User: The target is the host attachment protein from Pseudomonadota, possibly just one domain of it.

Target sequence: MNKIWVLVANQAEAQFYACKRLPGKLVPTGALINEEGAAHARDLISDAPGRVHDRTGNARHMMEPDTAVKVEIRRRFVKEIVGRLEAAHQRRDFDELVVLAAPAVLGVIRKTMTSGLAKTVIREMPKDLIGQSLDKIEAQLKREFELV

Starting minibinder: GFKDLPKEQQIAILQALIDYFQAKKEETNEYYEALAAEQGKLTDEQFNRHESIAEDYNNIIAYFKLEKEKVEAQ

Predicted structure:
């Protein structure tokens, strides 16, 4: 039987799950938090919650001088994610991989994977499900695999 | 200050902050989903703005999760 892992990720977090089949129950196998991104967020917290909310229409974000820093922090975090997947794949913890990730993170994951690891990916979704309950993640996967 | 509070109260405050910013992230997502539905799709500028705001919330949430883990490990 093929062993299946599911990666759920965004720029700040990754959650790893195993399952016997899809659709099916997910069992957590690990997690990562982007410590560089979290440290960078300290400056954002000084702006108070209301000021962060104001960014929905605020042109200041489009002019931020640290966009390249965010890109590099994201790239380094994805290397950590892919390294964890590569190690698990070498241990034969999974044969097939499903990736659910924020769009920008998914793109970097694609560029970072070795060809061997990339061949394990049976489905990708550009969707940030971090913070959602296991039931909601399982429901999203059920919809995806029932439509095939 | 915050560090002088009982451990359990520090954890509860950090969890409340995590929940608050998760809710703000979900509110932002709903806003851009509604905008996409009205327009058929987001413009590139709107898409990039949504991604950037969500990234900021993601980093803030992760910061408080790490602080909570530090308190829990004490």
């Amino acid at each position: 039987m093929n062993k299946i892992w599911v990666l759920v990720a965004n720029q700040a977090e990754a959650q790893f799950y195993a399952c016997k089949r899809l659709p099916g129950k997910l069992v957590p196998t690990g997690a990562l938090i982007n410590e560089e991104g979290a440290a960078h967020a300290r400056d954002l917290i000084s702006d108070a919650p209301g000021r962060v909310h104001d960014r929905t229409g605020n042109a200041r974000h489009m002019m931020e001088p640290d966009t390249a820093v965010k890109v590099e922090i994201r790239r380094r975090f994805v290397k950590e994610i892919v390294g964890r997947l590569e190690a698990a794949h070498q241990r034969r913890d999974f044969d097939e991989l499903v990736v659910l990730a924020a769009p920008a993170v998914l793109g970097v994951i694609r560029k970072t994977m070795t060809s061997g690891l990339a061949k394990t990916v049976i489905r990708e979704m550009p969707k940030d499900l971090i913070g959602q309950s296991l039931d909601k993640i399982e429901a999203q996967l059920k919809r995806e695999f029932e439509l095939v | 200050g915050f560090k002088d509070l009982p451990k359990e109260q520090q954890i509860a405050i950090l969890q409340a902050l995590i929940d608050y910013f998760q809710a703000k992230k979900e509110e932002t997502n709903e806003y851009y989903e509604a905008l996409a539905a009205e327009q058929g799709k987001l413009t590139d500028e709107q898409f990039n703005r949504h991604e950037s705001i969500a990234e900021d919330y993601n980093n803030i949430i992760a910061y408080f999760k790490l602080e909570k883990e530090k308190v829990e490990a004490q």

Every structure and binding outcome here is a prediction from a modeled interface rather than a measurement.

Does E55R undermine the starting design's predicted binding?

Advisor: Yes, severely, so the start remains the baseline. Binder E55, in helix 2, rests against target Q11 and forms a salt bridge with target R74. With arginine there, no reliable bound arrangement emerges, probably because a positive charge now faces R74.

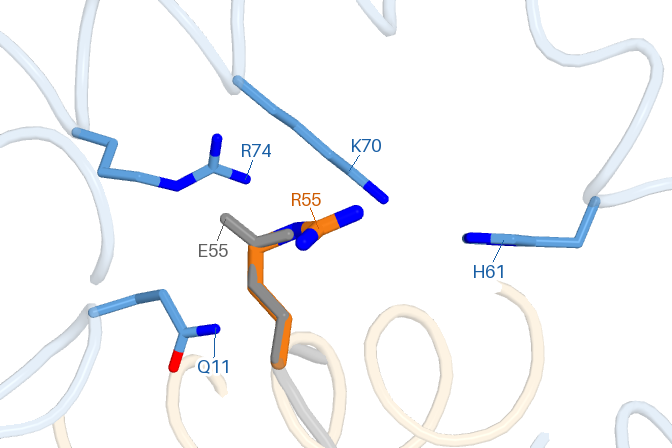
E55R overlaid on the earlier pose near target Q11, K70 and R74, with the old side chain gray, the new one orange and target residues blue. Each close-up shows one of several predicted models, with close polar atoms joined by dashes; the discussion ignores those that don't recur across predictions.

User: Is A62F expected to bind the target less well?

Advisor: Yes, it is predicted to bind less well, and A62 stays. This helix 2 alanine only grazes target A12, I33 and A38. Phenylalanine presses against them and target E13, but the binder shifts. Its E51 gains a hydrogen bond to the backbone of target A104, while its Y32 loses one to target T56 and its Y57 and K65 lose packing. The ring seems too large for the space.

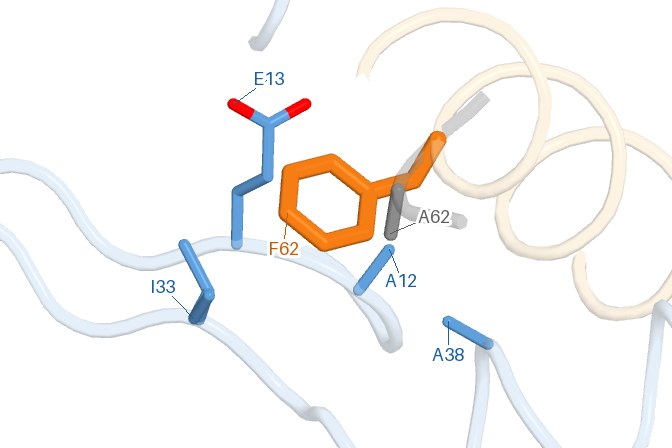
A62F beside target A12, E13, I33 and A38.

User: What is the net effect of K25Q/I53V/D56N?

Advisor: A large predicted loss, so the baseline stands. In the baseline, binder K25 in helix 1 pairs with target D128. In helix 2, I53 leans on target R55, and D56 touches target L44 and pairs with target K70. The variant cannot be placed with confidence. Losing salt bridges while shortening a hydrophobic side chain may explain this, but no single change can be blamed.

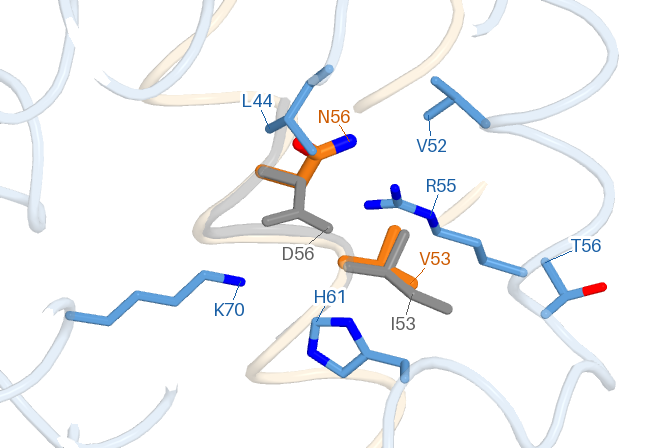
D56N and I53V overlaid on the earlier pose near target L44, R55 and K70.

User: Is the E26Q/R49E/S52N variant going to bind worse in the predictions?

Advisor: No, it is predicted to bind better and becomes the baseline. Binder position 26, in helix 1, gives up a faint contact with target Q132. In helix 2, position 49 loses its packing and backbone hydrogen bond with target T56, and position 52 still just brushes target K70. Binder Y32 and Y57 also lose their hold on target T56 and V52, respectively. These contacts don't explain the gain, and the credit belongs to the set.

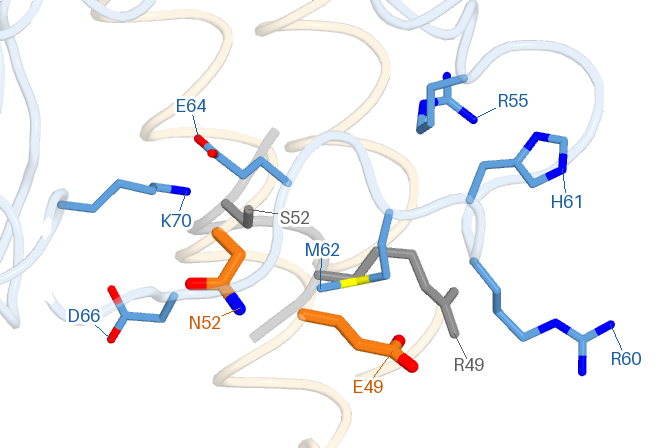
R49E and S52N with target R55, R60, E64, D66 and K70.

User: Would L66Y, as modeled, bind less well than this new baseline?

Advisor: Yes, far less well by prediction, so it is dropped. Binder L66, late in helix 2, lies against target I33 and E35. Tyrosine keeps only E35, and new contacts from binder E49 to target R60 and binder I53 to target M63 don't compensate. Leucine's hydrophobic fit against I33 probably matters.

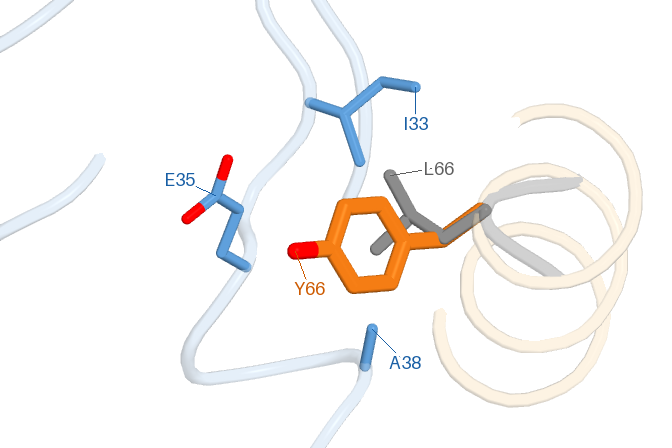
L66Y beside target I33, E35 and A38.

User: Does K24Y/E49V/Y57W improve predicted binding?

Advisor: No, it is computed to be roughly neutral, and the baseline stays. Binder positions 24 and 49 have no lasting target contact before or after. In helix 2, binder Y57 skims target H53 and R55, whereas tryptophan settles against target V52. The larger ring finds a hydrophobic partner without evident benefit to the set.

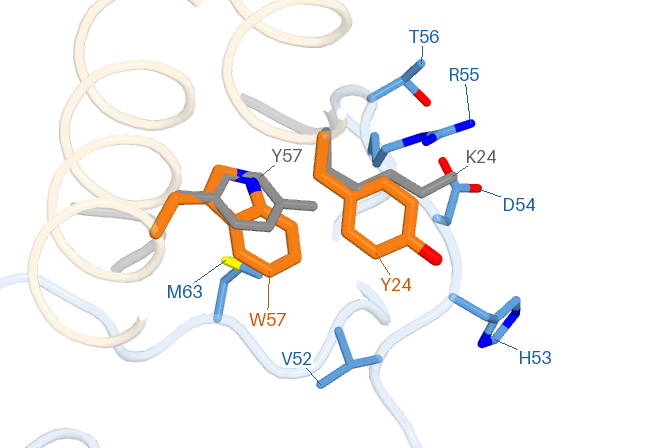
Y57W and K24Y near target V52, H53 and R55.

User: Does L66P undermine what the baseline does well?

Advisor: Yes, predicted binding falls sharply, and L66 stays. Proline loses the contacts with both target I33 and E35, and it may also distort helix 2. Like tyrosine, it gives up I33, which strengthens the case for that contact.

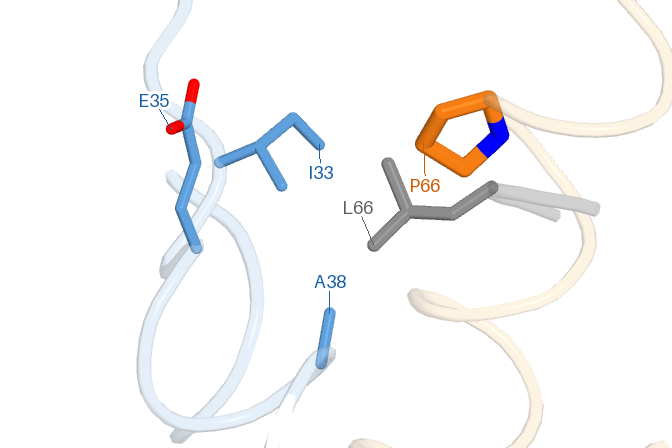
L66P beside target I33, E35 and A38.

User: Is Y31R expected to bind less well than the baseline?

Advisor: No, comparable binding is predicted, leaving the baseline as it is. Neither tyrosine nor arginine at this helix 1 position holds on to the target, which probably explains why such different chemistry is tolerated.

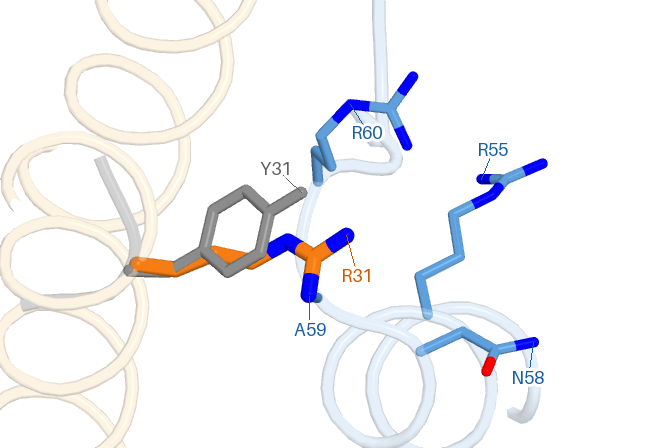
Y31R near target R55, N58, A59 and R60.

User: What is the net effect of K24S?

Advisor: No net effect is predicted, and K24 stays. In this baseline the helix 1 lysine has no stable partner on the target, and serine merely grazes target R55. Little is lost or gained.

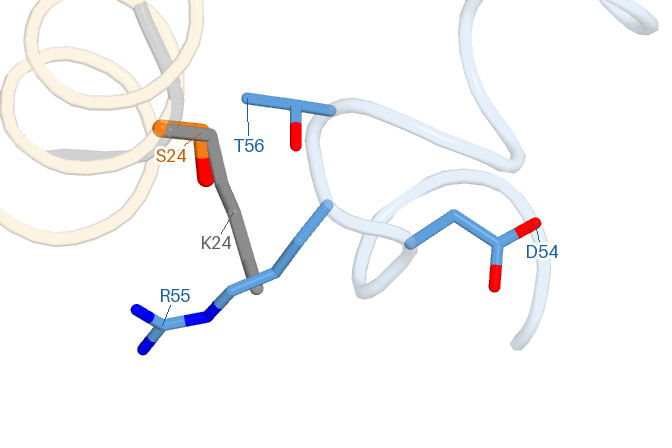
K24S near target D54, R55 and T56.

User: Is T28A predicted to bind worse?

Advisor: No, about equally in the predictions, so the baseline holds. Binder T28, in helix 1, rests on target R55 and hydrogen-bonds to it. Alanine, smaller and without a hydroxyl, does neither, suggesting that these contacts contribute little.

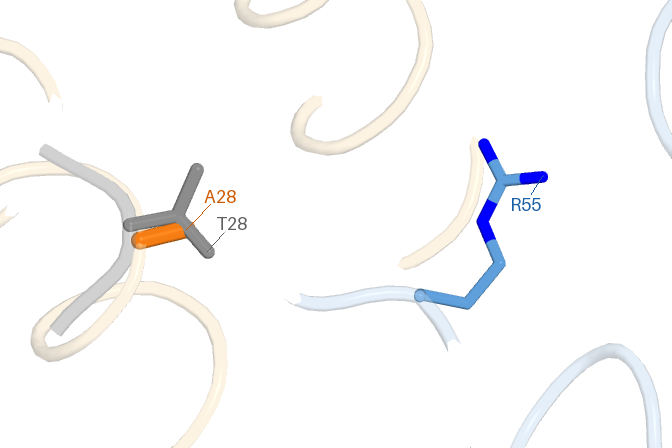
T28A beside target R55.

User: Would E27F bind less well, as modeled?

Advisor: No, it is expected to bind about as well, and it is not kept. Binder E27, in helix 1, forms a salt bridge with target R55, while phenylalanine finds no regular partner. The bridge may be worth little because water competes for both charges.

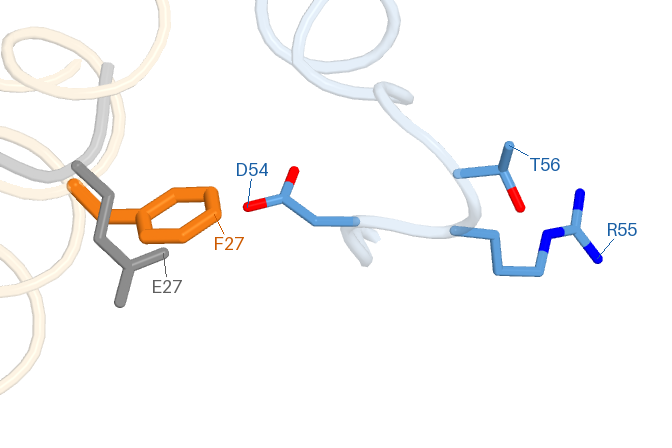
E27F near target D54, R55 and T56.

User: Does E55Q/K65E/E69D improve computed binding?

Advisor: No, the predicted effect is roughly neutral, so the baseline continues. All these changes lie in helix 2. Binder Q55 still touches target Q11 and trades the salt bridge for hydrogen bonds to target R74 and the backbone of target K70. Binder E65 puts a like charge beside target E13, where lysine made a salt bridge, and position 69 loses a slight touch on target I33. Meanwhile binder E51 gains contact with target A104, and binder N52 hydrogen-bonds to target E64 and K70.

Gains may offset losses here. Still, position 55 can apparently do without a negative charge, so arginine's earlier trouble more likely came from its positive charge or size.

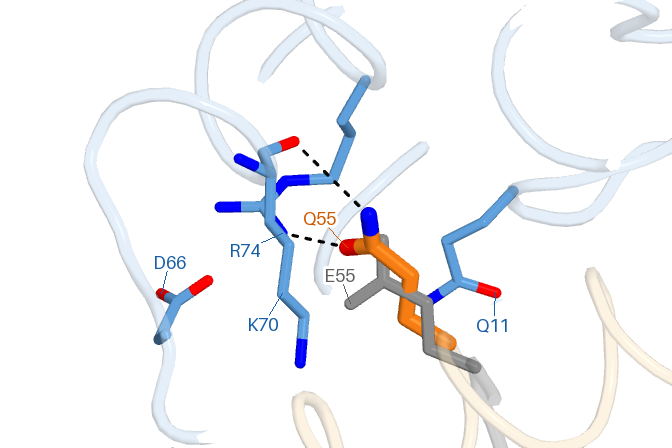
E55Q with target Q11, D66, K70 and R74.

User: Does K24Y on its own undermine the baseline?

Advisor: No, it keeps pace in the predictions, and the baseline is unchanged. Tyrosine engages the target no more than lysine does, although binder I53 picks up contact with target R60. With serine also tolerated, position 24 looks permissive.

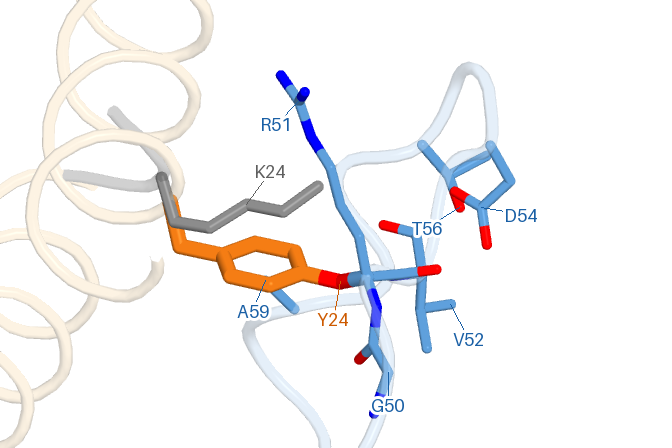
K24Y near target V52, D54 and T56.

User: Would E27S be expected to bind less well?

Advisor: No, similar binding is predicted, and E27 remains. Serine loses the salt bridge to target R55 and makes no replacement contact. Small polar and large aromatic side chains fare alike, so the bridge appears dispensable.

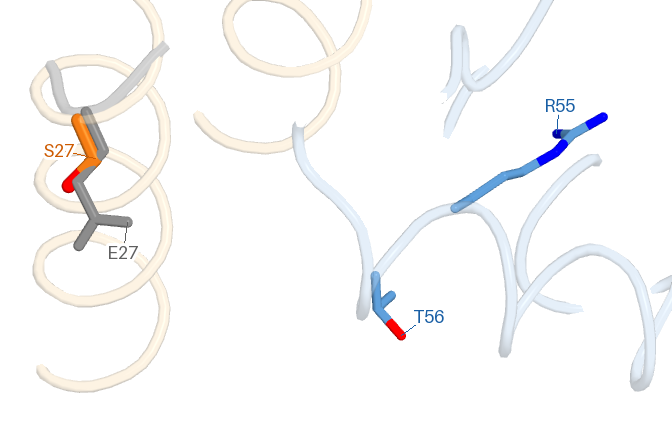
E27S near target R55 and T56.

User: What is the net effect of D56Q?

Advisor: The prediction is no net change, so D56 stays. In this baseline the helix 2 aspartate lies against target M63 and pairs with target K70, and glutamine keeps neither contact. Binder E51 also leaves target P103, and binder N58 loses its hydrogen bond to target D128. New hydrogen bonds to target Q11, from binder N59 and the backbone of binder E55, may compensate.

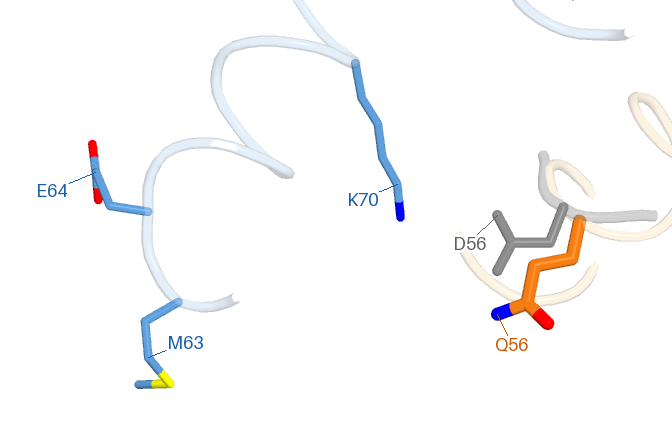
D56Q with target M63, E64 and K70.

User: Is D56N alone predicted to bind worse?

Advisor: No, about equally as modeled, and the baseline stays. Asparagine swaps aspartate's contacts for a hydrogen bond to target E64. Binder E51 and N58 suffer the same losses as with glutamine, but binder N52 bonds to target K70, binder I53 meets target R60, and the backbone of binder E55 bonds to target Q11. This polar network seems able to rearrange. D56N alone may therefore not explain the loss with K25Q/I53V/D56N, though that variant had a different baseline.

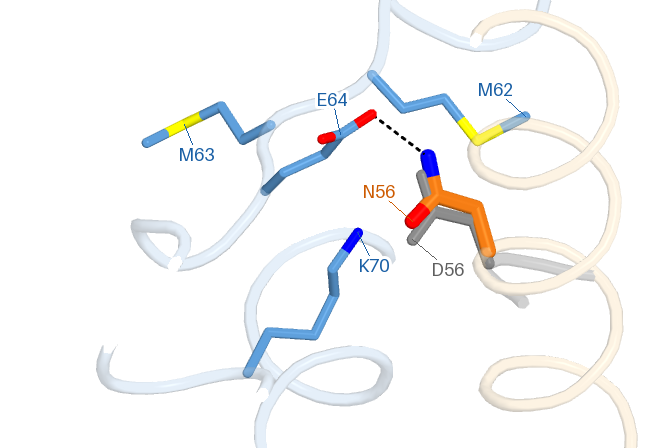
D56N with target M62, M63, E64 and K70.

User: Would N59L bind less well in the predictions?

Advisor: No, it is predicted to bind better and becomes the baseline. Binder N59, in helix 2, sits against target G37. Leucine keeps that contact and adds target A12. Glycine and alanine offer no polar side chains, so a hydrophobic residue of similar size plausibly suits the spot better than an amide.

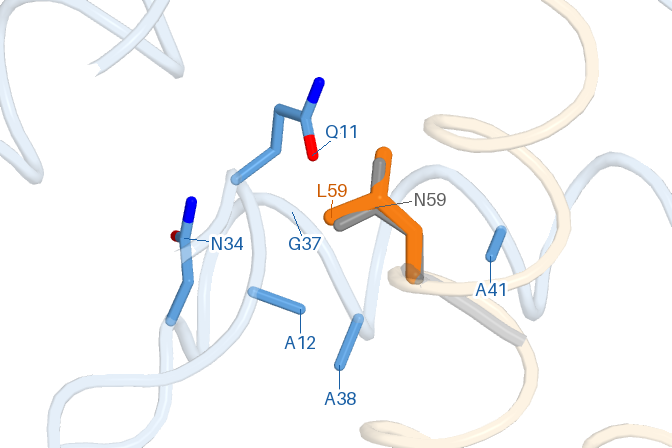
N59L with target Q11, A12, G37 and A38.

User: Which design is best overall, and what does this target want from a binder?

Advisor: The best carries E26Q/R49E/S52N/N59L. It is predicted to bind far better than the start, with a confidently modeled interface in which binder E49 now pairs with target R60 and binder N52 rests on target P65 and D66.

Final sequence: GFKDLPKEQQIAILQALIDYFQAKKQETNEYYEALAAEQGKLTDEQFNEHENIAEDYNLIIAYFKLEKEKVEAQ

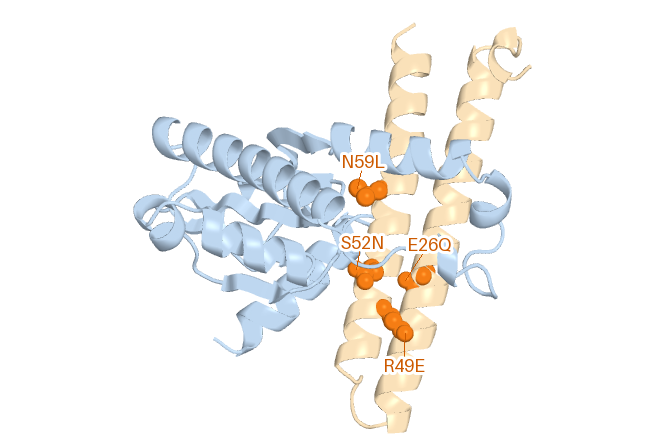
The final complex, with the target pale blue, the binder pale orange and side chains that differ from the start as orange spheres.

The predictions favor an interface carried by binder helix 2, with closely fitting nonpolar side chains: leucine at 59 against target A12 and G37, a small residue at 62, and leucine at 66 against target I33 and E35. Binder I60 and F64 on target I45, Y63 on target A38 and R42, and N58 bonding to target N10, Q11 and D128 complete this face, though they are never varied.

Facing target K70 and R74, the predictions favor an acidic side chain at binder position 55, and tolerate glutamine within a combined variant. Position 56 accepts an acid or an amide. Helix 1 positions 24, 27, 28 and 31 tolerate the changes tried, while K25 and I53 are prudent to keep, since their individual roles are unresolved. The changes to avoid, by these predictions, are arginine at 55, a bulky ring at 62, and tyrosine or proline at 66.